The target is the Relaxase/Mobilisation nuclease domain-containing protein from Propionispira arboris.

Target sequence: MIVSVFKVISNENNTPEILYDKIIYIMNHSATQLDYIYGVNVNPFMAYKEMIFAKKVFGKMQGNAFLHFVLSFDNEDKINFSTIMEVGKKIGYFLAYNNIVGSHQVLLAMHTGTDNVHFHFLMNTIDIKSGARIDLWKPELYAMKDRISEILQSYDLSTIRKYTLADFKTA

Starting minibinder sequence: MKEFLKFFSLDAMSDEDFVVERYYKKLKKEPGVDKKMFKKILKLIKKSARQLDSDDPEAKKVGQAVFKALFSGDLKELEKLIN

Here is the predicted structure of the unmutated complex.
């Protein structure tokens, strides 16, 4: 069975400066295009400023600035980019609202310039309604992968491999 | 390409200019917000953006309350915060 890969990308220096660099990287026109960029609770073209301003409003400028997820699709899933973009948006909404009615900002972009189509997701670490900070731990990551696999299955796409050493090293 | 150039310029924007850019069109189109209320809300959010940087904790709390109301879409709370 061929599987999709979902990773949490870890960064020891998880700062606003690194968030800015990540936004520039994932929105790069050589890797993506306008139709493949989307924001949940955030305008993609103001995403850095919106995410930082939200932290200031809740007094939470310290700590990890973002969560970075990558979903790589299986090459054997022969489905068009418009359907894959729809899947990416559904996952973006799931990430934004997973455990709380209404409020993480999530910027996403589909990258098509590689052998495997993949999404980058950049998620603000705070809930913009409550100010609560999300903290991902091993059980939450497994639950997240299960829910994302349910979404993938609803589009007849390959599900996520549950356990890899890479998941733990990058998280 | 023009969208990417606009993205870079928004990054250098002051918080005060950012909140005007972010909320101007939304508030102008908001049902139940007439011309007088619109002007009051714009004045309030500009003041509140400055208050977020205040050394006075009470001024900062006032600024934070305004943007918490905006983030929640709570127009009734926002109306209460207008002086």
């Amino acid at each position: 069975m061929i599987v999709s890969v979902f990773k949490v990308i870890s960064n020891e220096n998880n700062t606003p400066e690194i968030l800015y660099d990540k936004i520039i990287y994932i929105m790069n026109h050589s890797a993506t295009q306008l139709d493949y960029i989307y924001g949940v609770n955030v305008n993609p073209f103001m995403a850095y400023k919106e995410m930082i301003f939200a932290k200031k409003v809740f007094g939470k400028m310290q700590g990890n600035a973002f969560l970075h997820f990558v979903l790589s699709f299986d090459n054997e899933d022969k489905i068009n980019f418009s359907t894959i973009m729809e899947v990416g948006k559904k996952i973006g909404y799931f990430l934004a609202y997973n455990n709380i009615v209404g409020s993480h900002q999530v910027l996403l972009a589909m990258h098509t310039g590689t052998d495997n189509v993949h999404f980058h997701f950049l998620m603000n670490t705070i809930d913009i309604k409550s100010g609560a900070r999300i903290d991902l731990w091993k059980p939450e990551l497994y639950a997240m992968k299960d829910r994302i696999s349910e979404i993938l299955q609803s589009y007849d796409l390959s599900t996520i491999r549950k356990y890899t050493l890479a998941d733990f090293k990058t998280a | 390409m023009k969208e990417f150039l606009k993205f870079f310029s928004l990054d250098a924007m002051s918080d005060e200019d950012f909140v005007v850019e972010r909320y101007y069109k939304k508030l102008k189109k908001e049902p139940g917000v007439d011309k007088k209320m619109f002007k009051k809300i714009l004045k309030l959010i500009k003041k509140s953006a400055r208050q977020l940087d205040s050394d006075d904790p009470e001024a900062k709390k006032v600024g934070q309350a305004v943007f918490k109301a905006l983030f929640s879409g709570d127009l009734k709370e926002l109306e209460k915060l207008i002086n």

All structures and binding outcomes here are computer predictions, not measurements.

The first candidate changes F to Y at position 4, in the binder's first helix, and is predicted to be neutral for binding. The phenylalanine lies against target H29 and F45, while the tyrosine keeps H29 and trades F45 for M27. One ring seems as good as the other, and the starting design remains the template.

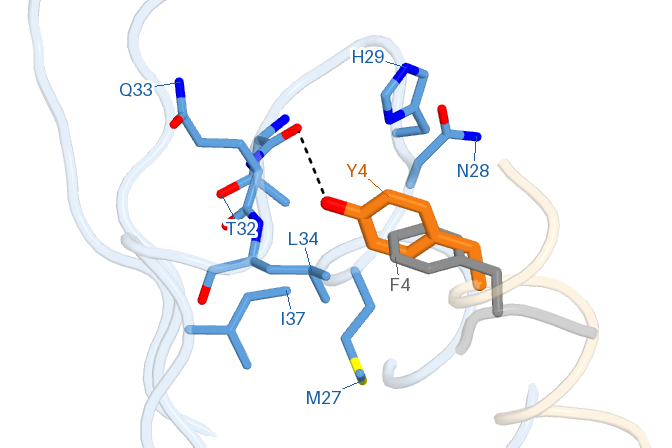
F to Y at position 4 near target M27, H29 and L34, with the old side chain gray, the new one orange and the target blue. Dashes in these pictures mark polar contacts in a single prediction; a bond that most other predictions lack is treated as absent in the text.

With R to E at position 22, K to R at 68 and F to I at 71, predicted binding comes out far weaker than for the template. In helix 2, the binder loses its salt bridge to target E50 and now presents a like charge. In helix 4, R68 gains a hydrogen bond to the target's V57 backbone, but I71 only grazes V57 and I128, where the ring covers those two plus F53, A54 and F58. The pose shifts, and either loss could be responsible.

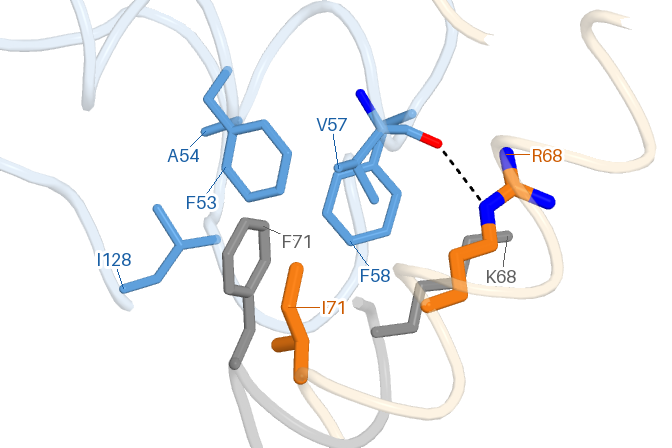
F to I at 71 and K to R at 68, with target F53, V57, F58 and I128.

Changing S to D at position 72, in helix 4, gives a variant predicted to bind far less strongly than the template. Both side chains only brush target K129, so the new acid gains no salt bridge. Binder L10 loses target M46 and binder F71 loses F53. Perhaps an unpaired charge unsettles the neighboring hydrophobic patch, though the local contacts explain little.

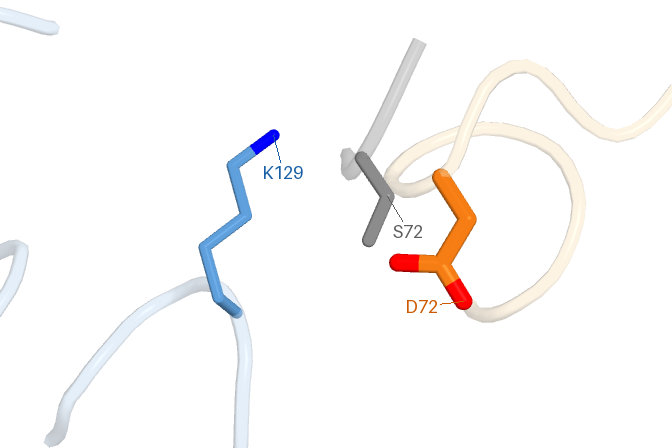
S to D at 72, beside target K129.

Together, E to V at position 3, F to L at 8 and F to E at 18 are predicted to be very unfavorable for binding. The model cannot place this variant reliably. In the template, E3 meets target F45, F8 meets I24, and F18, in helix 2, spans M46, K49, E50 and F53. Replacing that central ring with an acid next to E50 is my main suspect, but it is not tested alone.

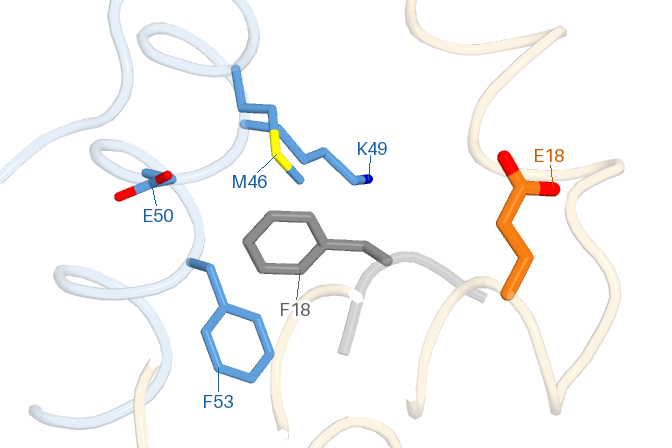
F to E at 18, laid onto the earlier pose, with target M46, K49, E50 and F53.

With L to I at position 10, R to D at 22 and F to D at 71, computed binding comes out much weaker, again without a trustworthy pose. Binder L10, in helix 1, normally rests on target M46. The two aspartates probably matter more, since one removes the partner of target E50 and the other puts a charge where a hydrophobic ring fits.

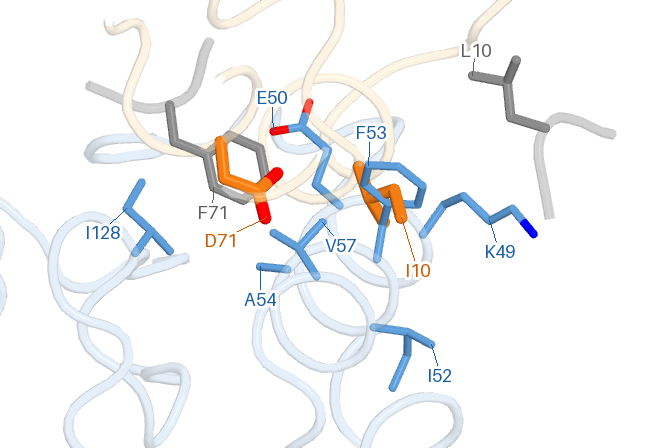
F to D at 71 and L to I at 10, laid onto the earlier pose, with target K49, F53, V57 and I128.

The variant with D to K at position 11, in helix 1, is predicted to bind more strongly than the template. The aspartate hydrogen-bonds to target Y20. Lysine gives up that bond but lies against both Y20 and Y48, and its long aliphatic stem and positive tip plausibly suit the two rings. This becomes the template.

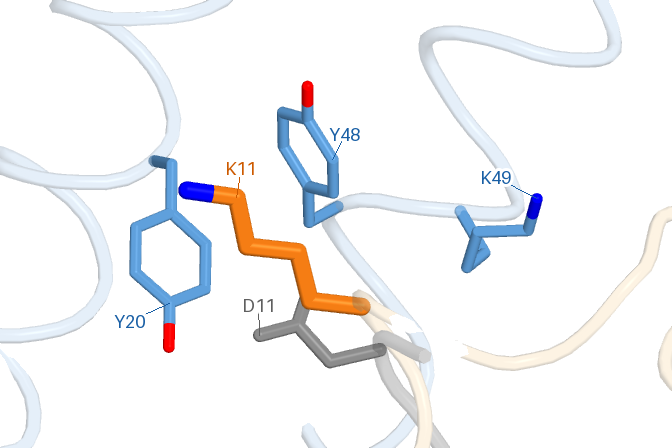
D to K at 11, with target Y20, Y48 and K49.

Changing F to N at position 7, L to D at 52 and D to S at 53 is predicted to be strongly unfavorable, and leaves the binder's placement uncertain. In the template, F7 reaches from helix 1 to target Y20, I23, I24, F45 and Y48. From helix 3, L52 touches target F53 and D53 pairs with target K56. Two hydrophobic side chains and a salt bridge go at once, so I cannot apportion the cost.

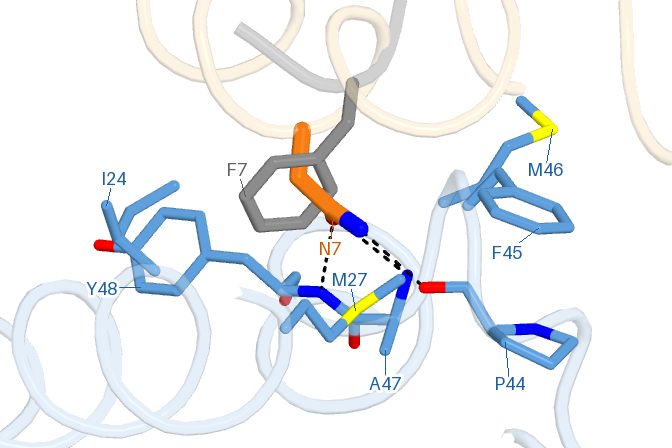
F to N at 7, with target I24, M27, F45 and Y48.

With E to K at position 3 and S to R at 72, predicted binding comes out stronger. Position 3 lets go of target F45 and finds no lasting partner, while R72 lies along target K129 and hydrogen-bonds to its backbone. Arginine can donate to a backbone carbonyl, which the earlier aspartate cannot, so it is the likelier contributor, though the changes are not separated. Both enter the template.

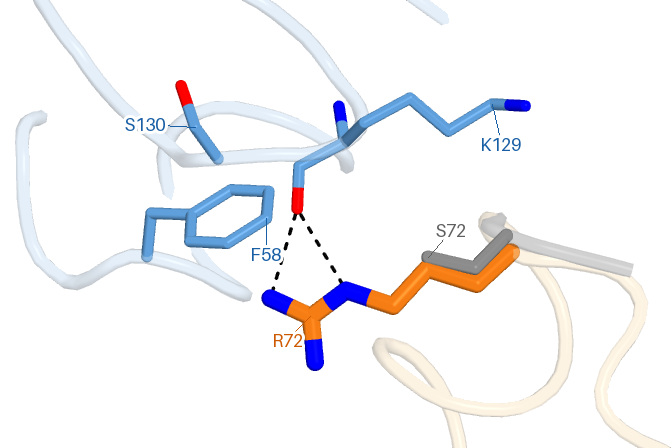
S to R at 72, with target F58, K129 and S130.

The candidate with M to T at position 1 and F to D at 71 is expected to bind less strongly than the template. At the binder's tip, threonine just reaches target H29, where methionine has no stable contact. D71 abandons the whole patch around target F53, V57 and F58, and binder D15 loses its salt bridge to K56. Other binder residues pick up contacts with F53 and V57, apparently too little to replace the ring.

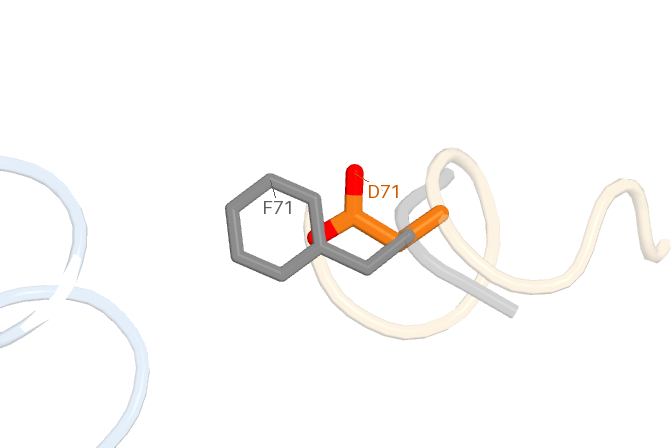
F to D at 71, with the old binder laid onto the new pose and no target residue near enough to draw.

Changing L to Y at position 10 is neutral for predicted binding. Both side chains rest on target M46, so the site seems to accept a ring without rewarding it here. The template keeps leucine.

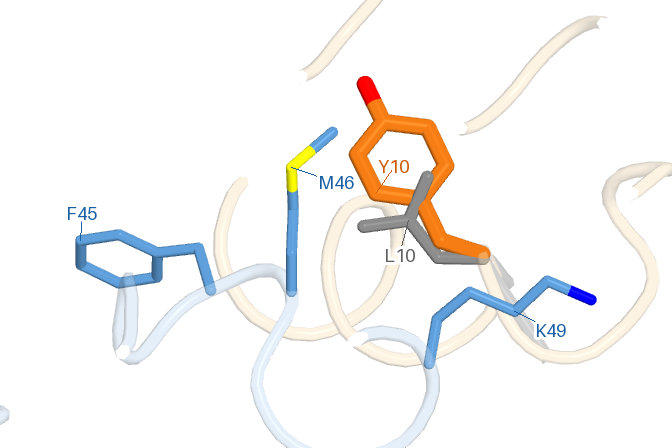
L to Y at 10, with target F45, M46 and K49.

With F to I at position 8, computed binding comes out about equal, and the template stands. The ring's contact with target I24 is lost and isoleucine only skims Y20, suggesting that this helix 1 position contributes little.

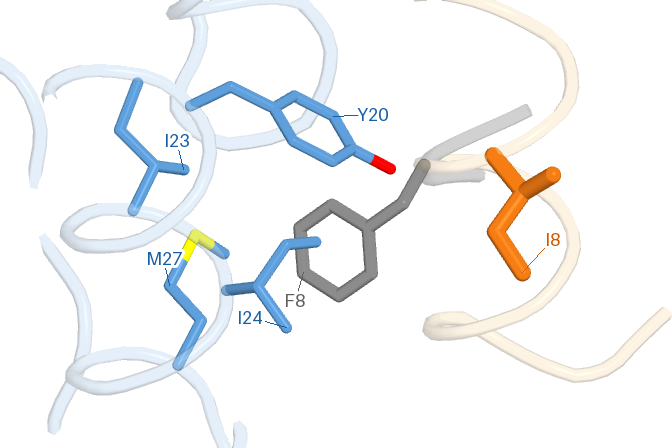
F to I at 8, with target Y20, I23, I24 and M27.

The variant with L to V at position 10 and V to I at 19 is predicted to bind far less strongly. V10 keeps target M46 and adds K49, and I19, in helix 2, still meets target F53. The contacts do not explain so large a drop from two conservative changes.

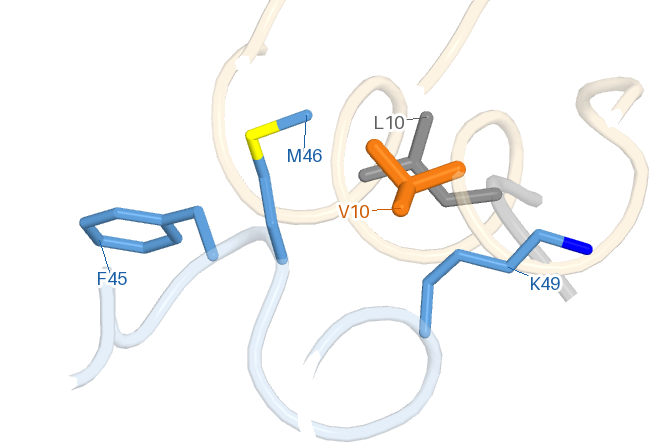
L to V at 10, with target F45, M46 and K49.

Changing M to F at position 1, D to Q at 15 and D to T at 53 is very unfavorable for predicted binding. F1 gains target H29. However, D15, in helix 2, forms salt bridges with target K49 and K56, and glutamine retains only a hydrogen bond to K56. T53 loses its link to K56 altogether. The likely lesson is that these lysines want acidic partners.

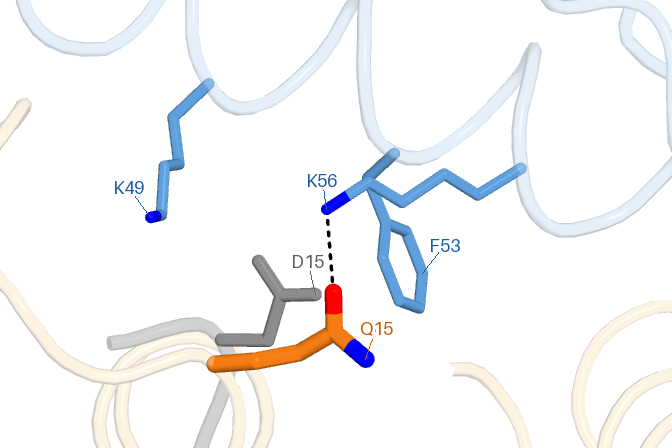
D to Q at 15, with target K49, F53 and K56.

With F to W at position 4, modelled binding comes out about equal to the template. By now F4 only grazes target N28, whereas tryptophan reaches M27, L34, I37 and F45. The wider contact brings no evident gain, and the change is not kept.

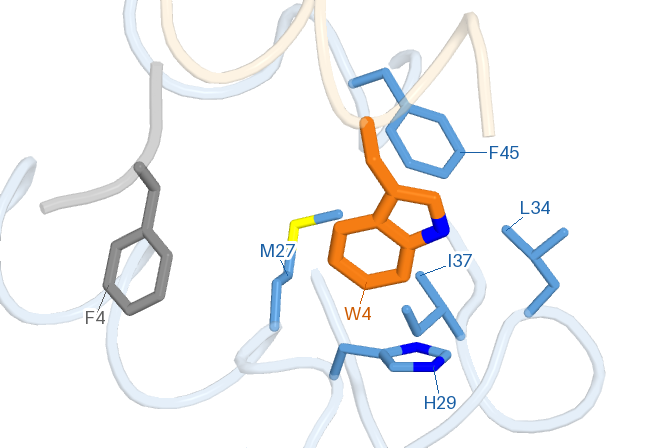
F to W at 4, with the old binder laid onto the new pose and target M27, L34, I37 and F45.

The variant with F to K at position 4, F to I at 7 and L to Y at 10 is predicted to bind more strongly. K4 settles against target I24. F7 touches only target F45 in the current template, while I7 nestles among I23, I24, M27 and F45. Y10 covers F45 as well as M46, and binder K3 and K6 gain target H29 and F45, respectively. Since Y10 alone is neutral, I infer that the gain needs one or both of the other changes, perhaps through a better seating of helix 1. All three enter the template.

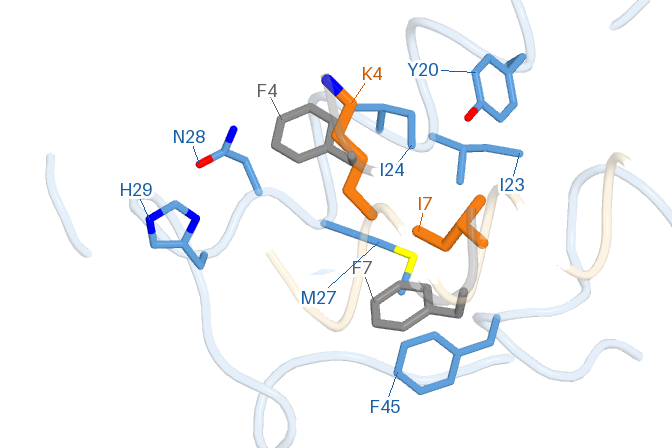
F to I at 7 and F to K at 4, with target I23, I24, M27 and F45.

Changing Y to R at position 24, K to E at 36 and L to F at 81 is predicted to be neutral for binding. These binder positions, in helices 2, 3 and 5, have no persistent target contact before or after, which probably explains the indifference. The template is unchanged.

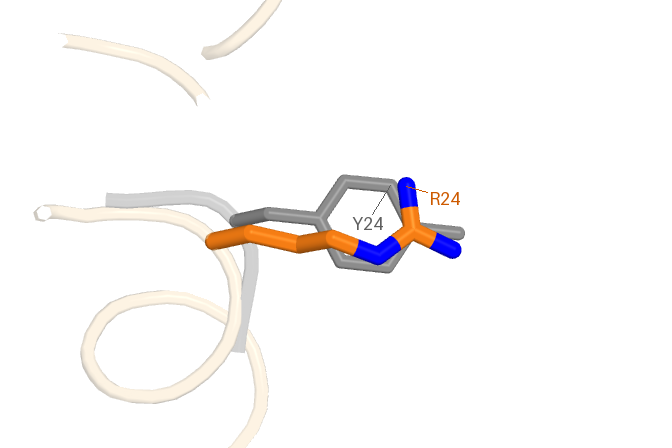
Y to R at 24, with no target residue near enough to draw.

The best design overall carries K3, K4, I7, Y10, K11 and R72. Its interface is modelled with confidence, and it is predicted to bind far more strongly than the starting design.

Final sequence: MKKKLKIFSYKAMSDEDFVVERYYKKLKKEPGVDKKMFKKILKLIKKSARQLDSDDPEAKKVGQAVFKALFRGDLKELEKLIN

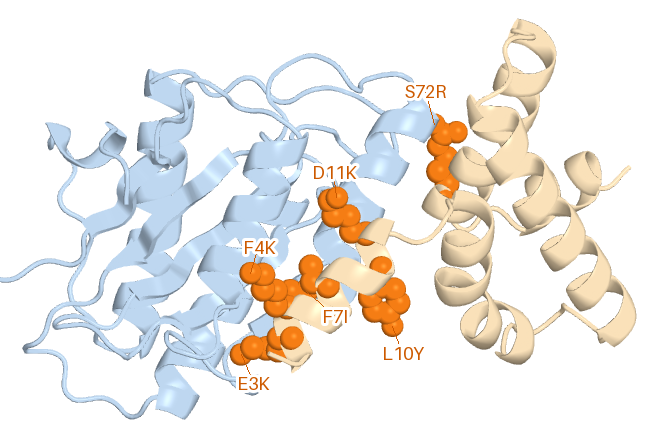
The final complex, with the target pale blue, the binder pale orange and the changed side chains as orange spheres.

The predictions favor a binder that covers two hydrophobic areas of this target. Around target F53, V57 and F58, they favor phenylalanines at binder positions 18 and 71, supported by V19, L52 and F67. Around target I23, I24, M27, F45 and M46, they favor a hydrophobic residue at 7, isoleucine in the best design, with leucine or tyrosine at 10. Alongside these, they favor acids at 15 and 53 for target K49 and K56, arginine at 22 for E50, lysine at 11 against Y20 and Y48, and arginine at 72 for the K129 backbone. Positions 4 and 8 appear tolerant, as do 24, 36 and 81.

Aspartate at 72 is predicted to be costly on its own. The other warnings come from combined changes: avoid acids at 18, 22, 52 or 71, a small polar residue at 7, a smaller side chain at 71, neutralizing 15 and 53, and pairing valine at 10 with isoleucine at 19.